# An antibody Fv against a DUF3263 domain-containing protein

The site on this DUF3263 domain-containing protein posed a mixed chemical problem. Alanine-rich helices offered only small side chains to grip, while aromatic rings, an arginine and backbone amides called for quite different partners. A binder had to cover the nonpolar surface without leaving buried polar groups unpaired.

Target sequence: MTDGGQAGDTGDTGGAAADATPGPLTPAEAAVLAYEGHSWPGPGAKERAIREALGLTPVSYYQLLNALMDDPRALAHAPGTVNRLRRIRAAQRARR

Starting Fv: VH: QVQLQESGPGLVKPSETLSLTCTVSGFSISFAFWHWVRQAPGKGLEWLGVIFPDGSAAYNTPFTSRLTISVDTSKNQFSLKLSSVTAADTAVYYCARESGEIIDHWGQGTLVTVSS VL: EIVLTQSPDFQSVTPKEKVTITCRASQSVDSRLHWYQQKPDQSPKLLIKHASTLHSGIPSRFSGSGSGTDFTLTINSLEAEDAATYYCQQDDNKPYTFGQGTKLEIK

Here is the predicted structure of the unmutated complex.
Amino acid sequence: MTDGGQAGDTGDTGGAAADATPGPLTPAEAAVLAYEGHSWPGPGAKERAIREALGLTPVSYYQLLNALMDDPRALAHAPGTVNRLRRIRAAQRARR
Amino acid sequence: QVQLQESGPGLVKPSETLSLTCTVSGFSISFAFWHWVRQAPGKGLEWLGVIFPDGSAAYNTPFTSRLTISVDTSKNQFSLKLSSVTAADTAVYYCARESGEIIDHWGQGTLVTVSS
Amino acid sequence: EIVLTQSPDFQSVTPKEKVTITCRASQSVDSRLHWYQQKPDQSPKLLIKHASTLHSGIPSRFSGSGSGTDFTLTINSLEAEDAATYYCQQDDNKPYTFGQGTKLEIK
């Protein structure tokens, strides 16, 4: 359990977030985006890391990821990952 | 506020194993991906490999037979072992954090000299 | 393996001039091209991420552009402290690779 979000929030005059977003991501939020932004050696490696390194259930992990996909803070933090995931989600919704 | 510090012997004999440890403070090693990069004197940067939070690793092709990267989550450390070294392995070795889709923090680097 | 070729290898520049450094990839890396600054006897420091995004704390005189295979780092008004070697780096495909570096000196 980490509460690093408050520590990462800097002043608003040209602050740490380039687009002046409301606050920094928590360490767990940033970790979820980092996990999604990397290619893994296989699905087992990622699953083990989620459970054992992050201490999250798959349900909790993907619920957090889904919330992050629409979060301006996440877009500012990891734009390549967020945009890629949004494109994948849009493509899945269009497959009818 | 993340800090990375390389440690290990600065002098290694040819044919022996170069061994380095990166100690991470201010950040949990489980929340990111950790890299080793080296730089021979007067030369450019060369990526060696990355360790994933589950302990699996990916290596640059020339090093797949000689390089092992490992993680010790209880000490918040990750390590490099490069076997059968030669003078060509003389370099400054950097450990680095990957977060937010980018390597965003580097250690100070440690020079390892391979000398017969 | 993706080869990154920087140009020029070396440039002697006057303060307040605009400096442009290019990086060409041997195949498309989309926008997964990043720029680092390394001063003598120091570790690399992230400047520009994902081709054009300025990293936190980096002065606005630095900017990046490009996508695919052709990328540019620009320093709009060079300052003496900008004397360093600059590297592009791609992480689109493993192994990750760096350009050979561009050394800027003040003169």
């Amino acid at each position: 359990m980490t509460d690093g979000g408050q520590a990462g929030d800097t002043g608003d005059t040209g602050g740490a977030a380039a687009d002046a977003t409301p606050g920094p991501l928590t360490p767990a939020e940033a970790a979820v985006l980092a996990y999604e932004g990397h290619s893994w050696p296989g699905p087992g490696a990622k699953e083990r890391a989620i459970r054992e390194a992050l201490g999250l259930t798959p349900v909790s992990y993907y619920q957090l990821l889904n919330a992050l996909m629409d979060d301006p803070r996440a877009l500012a933090h990891a734009p390549g990952t967020v945009n890629r995931l949004r494109r994948i989600r849009a493509a899945q919704r269009a497959r009818r | 506020q993340v800090q990375l510090q390389e440690s290990g012997p600065g002098l290694v004999k040819p044919s022996e194993t170069l061994s380095l440890t990166c100690t991470v403070s201010g950040f949990s090693i489980s929340f990111a991906f950790w890299h080793w990069v080296r730089q021979a004197p007067g030369k450019g940067l060369e990526w060696l490999g990355v360790i994933f939070p589950d302990g699996s690793a990916a290596y640059n092709t020339p090093f797949t037979s000689r390089l092992t990267i490992s993680v010790d989550t209880s000490k918040n450390q990750f390590s490099l072992k490069l076997s059968s070294v030669t003078a060509a392995d003389t370099a400054v070795y950097y450990c680095a954090r990957e977060s937010g889709e980018i390597i965003d923090h580097w250690g100070q680097g440690t020079l390892v000299t391979v000398s017969s | 393996e993706i080869v990154l070729t920087q140009s020029p290898d070396f440039q002697s520049v006057t303060p307040k001039e605009k400096v442009t450094i290019t990086c060409r990839a041997s195949q498309s890396v989309d926008s997964r091209l990043h720029w680092y600054q390394q001063k003598p006897d120091q570790s690399p420091k992230l400047l520009i991420k994902h081709a054009s995004t300025l990293h936190s704390g980096i002065p606005s005189r630095f900017s990046g552009s490009g996508s695919g295979t052709d990328f540019t780092l620009t320093i709009n008004s060079l300052e003496a402290e900008d004397a360093a070697t600059y590297y592009c780096q791609q992480d689109d495909n493993k192994p990750y690779t760096f350009g050979q570096g561009t050394k800027l000196e003040i003169k």

All structures and binding outcomes here were computed predictions, not assay measurements. HC and LC mark the binder's heavy and light chains, each numbered sequentially, and residues without a prefix belong to the target.

The starting Fv was the first working design. Each mutant was built on the current working design and compared with it, and its changes were dropped unless noted.

## The surfaces around W40 and T81

The HC P53F and HC E101L mutant was predicted to perform far worse than the working design. HC P53 had rested against Y35 and W40, while HC E101 had hydrogen-bonded to T81 and the backbone of G80 and T81. Leucine cannot make those bonds, but no reliable pose emerged to show which change mattered.

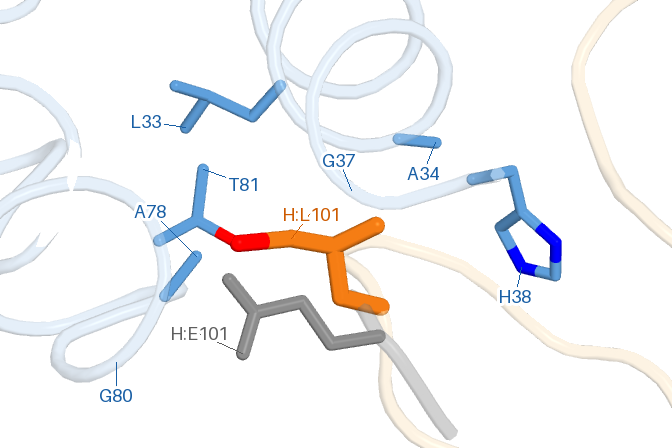
HC E101L is shown near A78, G80 and T81, with the old side chain gray, the new one orange and target residues blue. Only one of the repeated predictions is pictured each time, with dashes for its possible hydrogen bonds; the text follows the consensus of the predictions, so the two can differ.

Predicted affinity after HC F33N and LC S56Y turned out far lower. HC F33 had lain across A34, Y35, H38 and W40, whereas LC S56 had no lasting contact. The mutant could not be placed with confidence, but trading a broad ring for a small amide seemed the likelier cause.

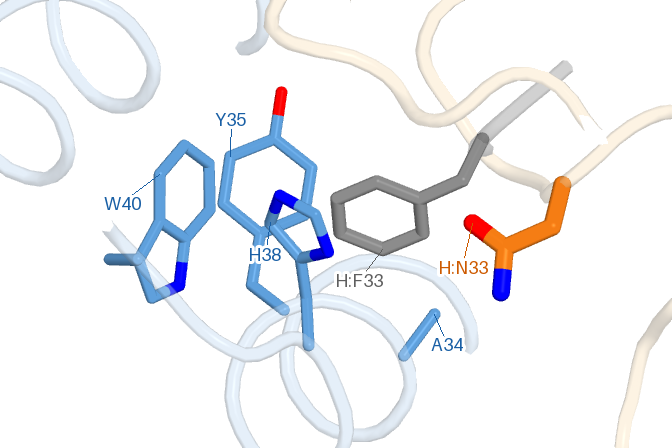
HC F33N is shown with A34, Y35, H38 and W40.

HC F31I with LC Y96H was a loss for modelled binding. HC F31 had covered P27, A31 and L54, but isoleucine only grazed A53 and L54, and LC H96 lost the tyrosine's faint contact with H38. The pose moved, breaking the backbone hydrogen bond from HC S30 to Y35. New contacts, including a salt bridge from LC D30 to R87, apparently did not compensate.

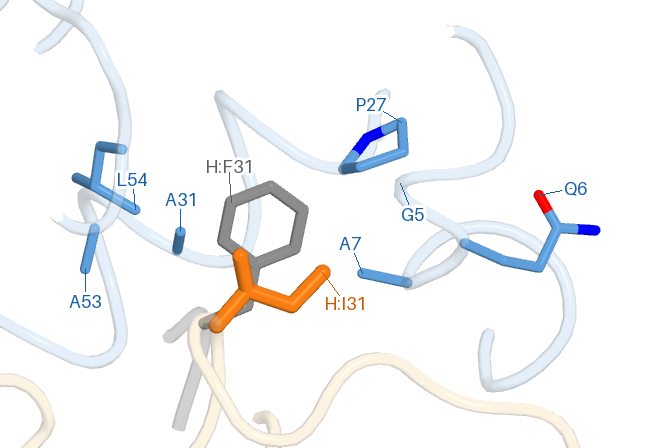
HC F31I is shown with P27, A31, A53 and L54.

The HC P53L and LC S56M mutant was expected to bind far more weakly. Its placement was uncertain. Only the proline had been in steady contact, suggesting that its compact, rigid ring suited Y35 and W40 or held CDR-H2 in shape.

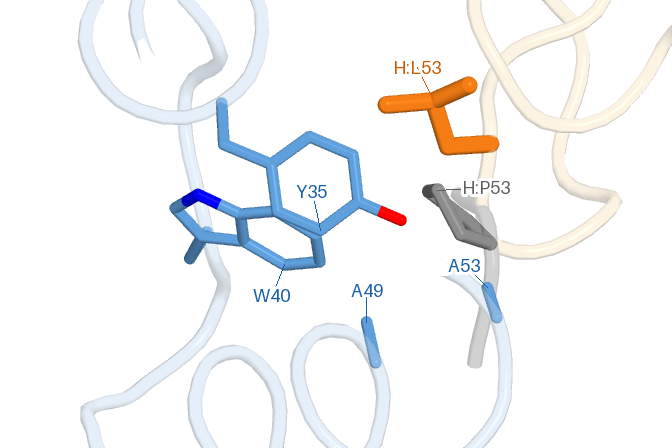
HC P53L is shown with Y35, W40, A49 and A53.

HC F33Y and HC F52L, modelled together, appeared to impair binding severely. Both phenylalanines had pressed on H38 and W40, with HC F52 also reaching S39 and P41. No dependable pose remained. An added hydroxyl and a lost ring may have disturbed this shared aromatic cluster.

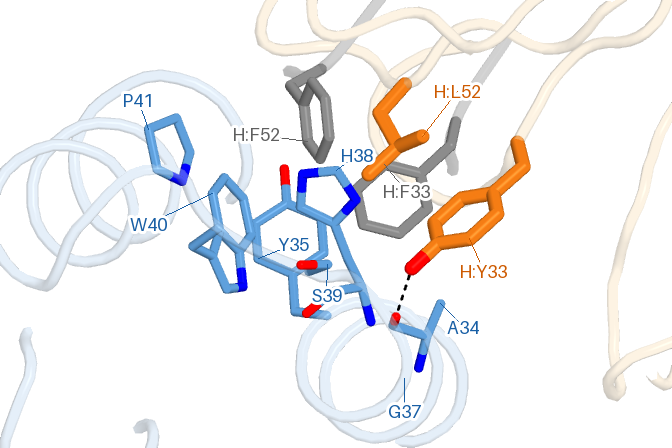
HC F33Y and HC F52L are shown around Y35, H38, W40 and P41.

The HC F31S and HC E101D mutant performed worse than the working design in the prediction. In a shifted pose, aspartate kept the hydrogen bonds to G80 and T81, and LC K49 met P79. Serine touched A31 but gave up P27 and L54, so lost nonpolar coverage was the more plausible explanation.

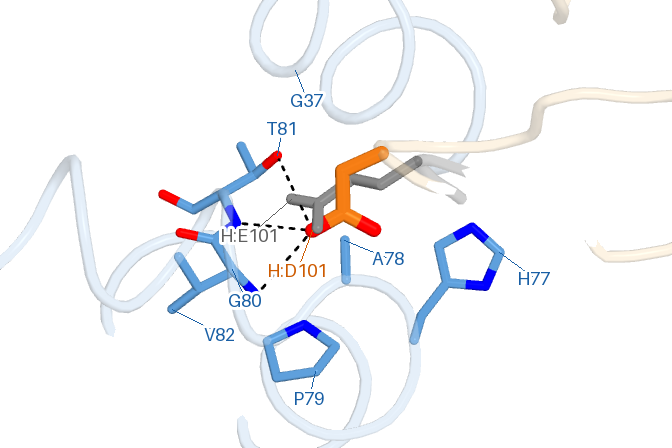
HC E101D is shown with A78, P79, G80 and T81.

## The helical faces at A53 and A30

Computed affinity following HC S30M and HC F52K was far lower. HC S30 had touched A53 and made a backbone hydrogen bond to Y35, and HC F52 had covered the loop from H38 to P41. A charge beside W40 may have been a poor substitute for a ring, although the new arrangement was too uncertain to read.

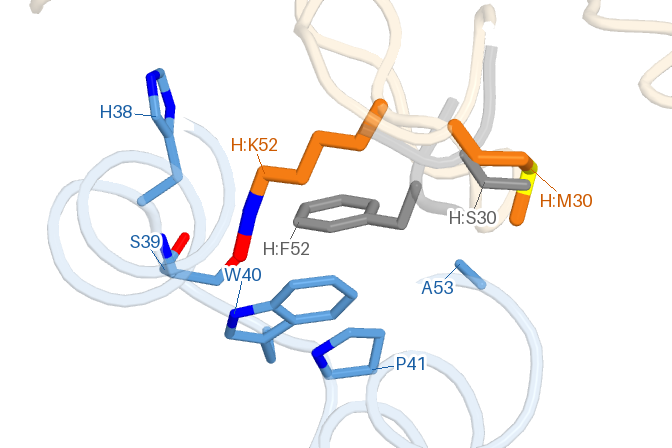
HC F52K and HC S30M are shown with H38, W40, P41 and A53.

HC S30R with HC G100L was a predicted gain for binding and became the working design. Arginine kept the serine's contacts and added a hydrogen bond to the A53 backbone. Leucine settled against A30, where glycine had only brushed H77. The pose shifted and HC E101 let go of G80. The added bond, the nonpolar contact or both presumably outweighed that loss.

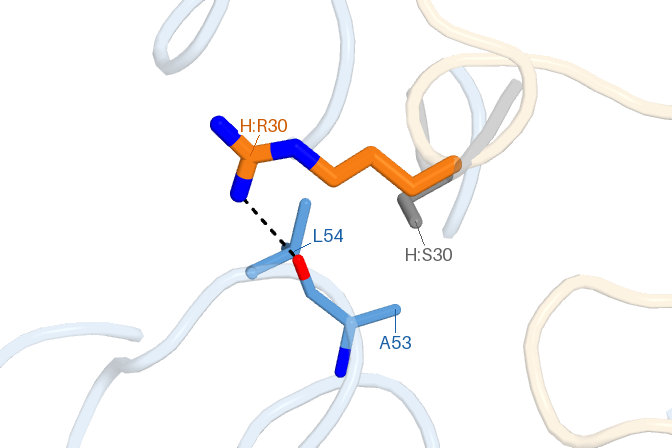
HC S30R is shown beside A53 and L54.

The HC D54I and HC L100Q mutant was expected to bind far more weakly than this new working design. HC D54 had formed a salt bridge with R48 while lying against A45 and A49. Isoleucine removed that charge, and glutamine put a polar group where leucine had met A30. Either could have hurt, and no trustworthy pose distinguished them.

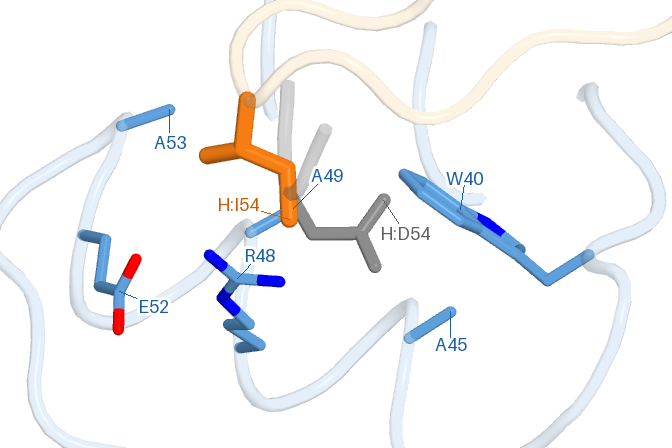
HC D54I is shown with A45, R48 and A49.

Modelling HC F31L with HC L100H suggested impaired binding. As the pose moved, HC L31 held P27 and A31 but missed L54, and HC H100 leaned on H77 instead of A30. Leucine seemed to lack the reach of phenylalanine at HC 31, though the second change may have shared the cost.

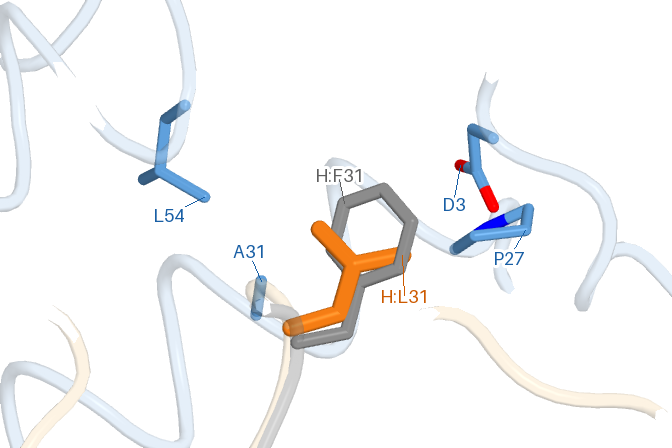
HC F31L is shown with P27, A31 and L54.

## The H38 to P41 loop and its flanking helices

The HC F52L and LC K94H mutant was predicted to fare worse than the working design. The pose shifted, yet leucine retained the ring's partners H38, W40 and P41. Histidine rested on P41 in place of the lysine's hydrogen bonds to H38 and S39. Those bonds were the visible loss, although leucine may also have packed less well.

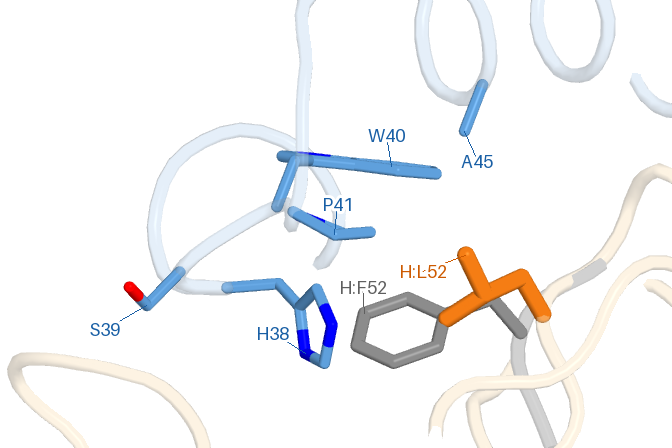
HC F52L is shown with H38, S39, W40 and P41.

Predicted affinity after HC D54K and HC L100G came out far lower. Lysine exchanged the R48 salt bridge for one with E52, and glycine exchanged A30 packing for a backbone hydrogen bond to H77. The binder moved, and HC P53 left W40. The substitute ion pair apparently could not make up for the contacts surrendered.

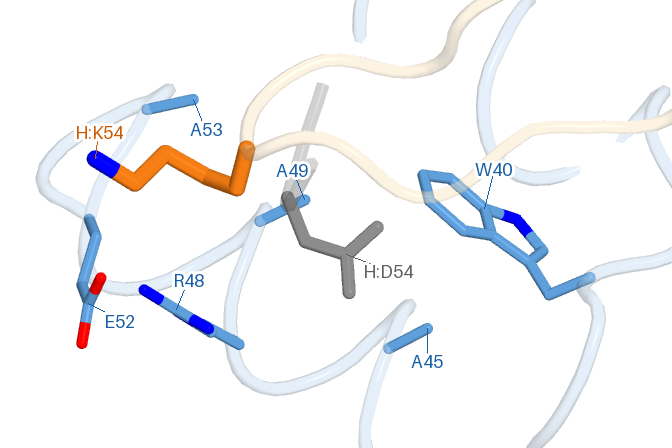
HC D54K is shown with R48, A49, E52 and A53.

HC F31I with HC F33I was a large loss for computed binding. Of the rings' former partners, HC I31 kept only A31 and HC I33 only H38. HC R30 also lost its bond to the A53 backbone. Hydrophobicity alone seemed insufficient, probably because a short, branched side chain spans less surface than a flat ring.

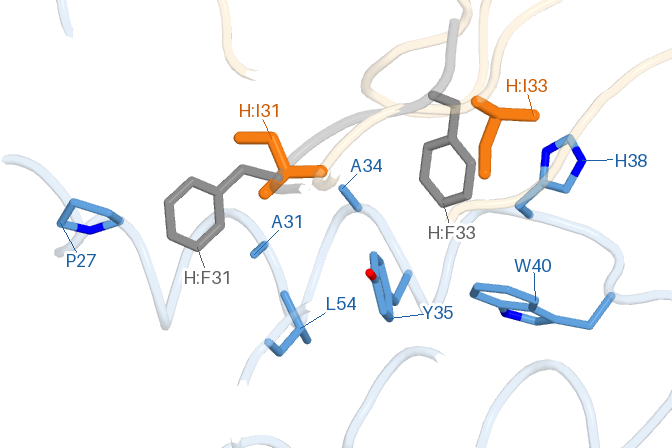
HC F31I and HC F33I are shown with P27, A31, Y35, H38, W40 and L54.

## CDR-H3 at H38 and T81

The HC E98N and HC E101Q mutant was expected to hold the target far more weakly. HC E98 had hydrogen-bonded to H38, and HC E101 to T81. Amides can also form hydrogen bonds, yet no convincing pose was found, which hinted that charge at either position, or length at HC 98, mattered.

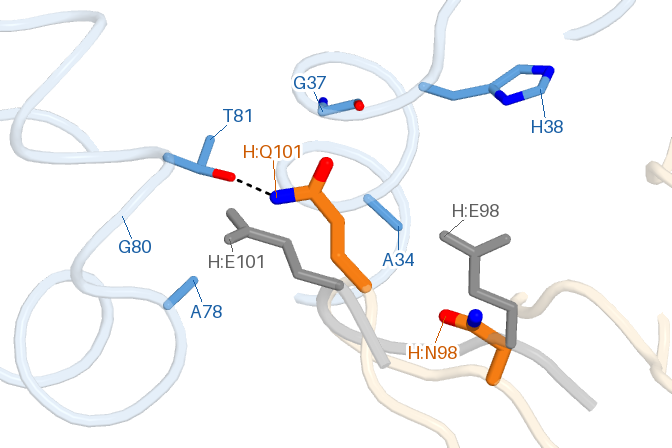
HC E101Q and HC E98N are shown with H38, G80 and T81.

When modelled, HC L100F with HC E101G appeared to weaken binding greatly. Phenylalanine kept A30 and added L25 and H77, and LC H50 reached P79. Glycine, however, lost the hold on T81 and merely skimmed A34. Extra packing seemed unable to replace the glutamate's polar anchor.

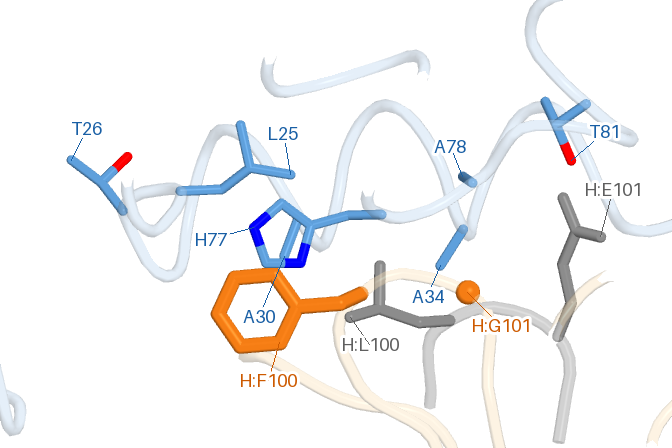
HC L100F and HC E101G are shown with L25, A30, H77 and T81.

## The surfaces around P41 and Y35

The HC A58E and HC I102A mutant was predicted to perform far better and became the working design. Neither original residue had a steady contact. HC E58 now lay against P41, while HC A102 still had no partner. In the shifted pose, HC E101 regained G80 and LC R32 bonded to the G37 backbone, although HC R30 lost its bond to A53 and HC E98 its packing on H38. The direct contacts hardly explained so large a gain, and either change may have acted by reseating the loops.

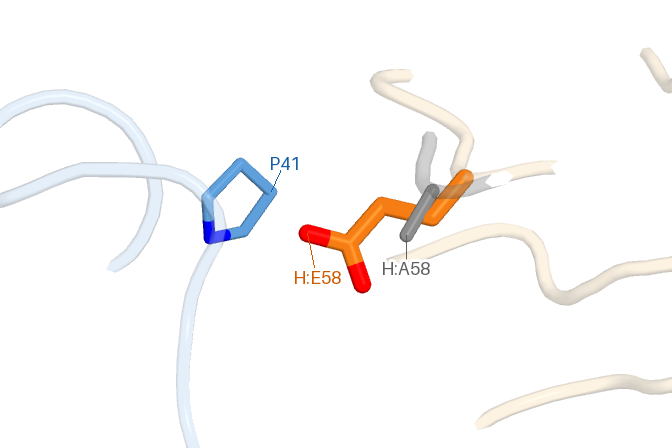
HC A58E is shown beside P41.

Computed affinity following HC R30Y and HC S56V was far lower. Tyrosine kept the Y35 backbone bond and the A53 contact, and valine pressed on P41, which serine had only brushed. LC K94 lost its hydrogen bond to S39, but these modest differences left the size of the drop unexplained.

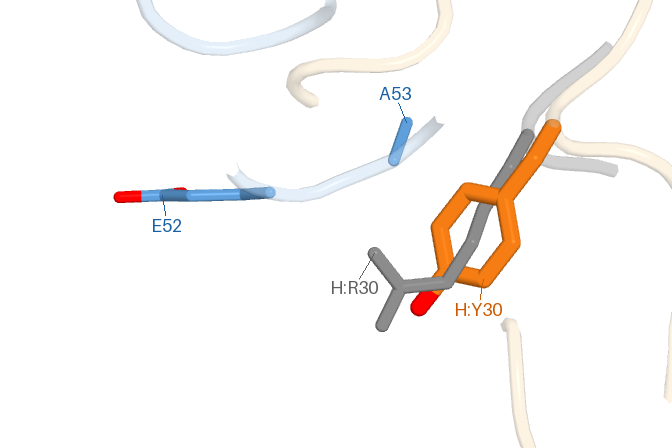
HC R30Y is shown with E52 and A53.

HC P53Y with HC S99Y was a predicted loss for binding. HC Y53 still met Y35 and W40, and HC Y99 reached A30, where serine had grazed A34. The pose shifted, bringing HC F52 to Y35 and HC D54 to H38, but HC F31 left P27 and A31 and HC R30 lost its bond to Y35. The added bulk probably displaced CDR-H1.

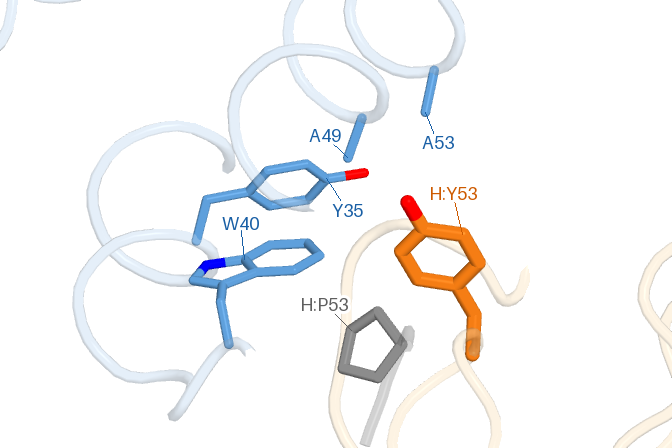
HC P53Y is shown with Y35 and W40, with the old binder laid onto the new pose.

## The whole interface

The best design carried HC S30R, HC A58E, HC G100L and HC I102A. It was predicted to bind far better than the starting Fv, with a confidently modelled interface.

Final Fv: VH: QVQLQESGPGLVKPSETLSLTCTVSGFSIRFAFWHWVRQAPGKGLEWLGVIFPDGSAEYNTPFTSRLTISVDTSKNQFSLKLSSVTAADTAVYYCARESLEAIDHWGQGTLVTVSS VL: EIVLTQSPDFQSVTPKEKVTITCRASQSVDSRLHWYQQKPDQSPKLLIKHASTLHSGIPSRFSGSGSGTDFTLTINSLEAEDAATYYCQQDDNKPYTFGQGTKLEIK

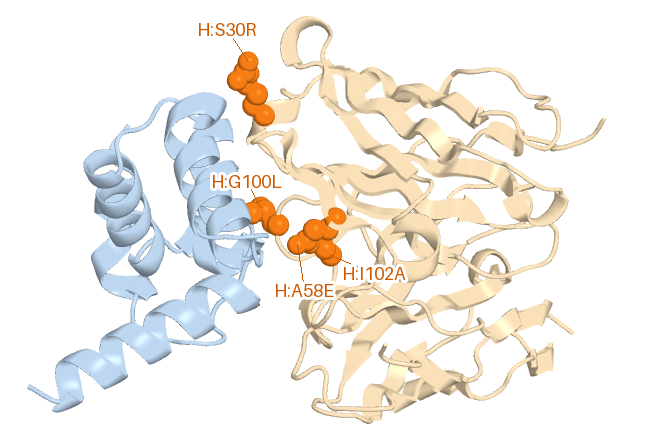
The final complex is shown with the target pale blue, the binder pale orange and side chains that differ from the start as orange spheres.

Because changes came in pairs, the preferences at single positions remained inferences. The predictions favored phenylalanines at HC 31 over P27, A31 and L54, at HC 33 over A34, Y35, H38 and W40, and at HC 52 over H38, W40 and P41, with a compact proline at HC 53.

Around that core they favored carboxylates: HC D54 for R48, HC E98 for H38, and HC E101 for G80 and T81. HC L100 filled the surface formed by A30, L33, A34 and H77 in the final model, and LC K94 bonded to S39. HC R30, HC E58 and HC A102 belonged to the favored combinations, with their individual shares unresolved.

The predictions disfavored mutants that shrank the rings, enlarged HC 53, removed the anchoring negative charges or made HC 100 polar. New contacts seldom improved predicted binding when they came at the expense of this aromatic core or its polar anchors.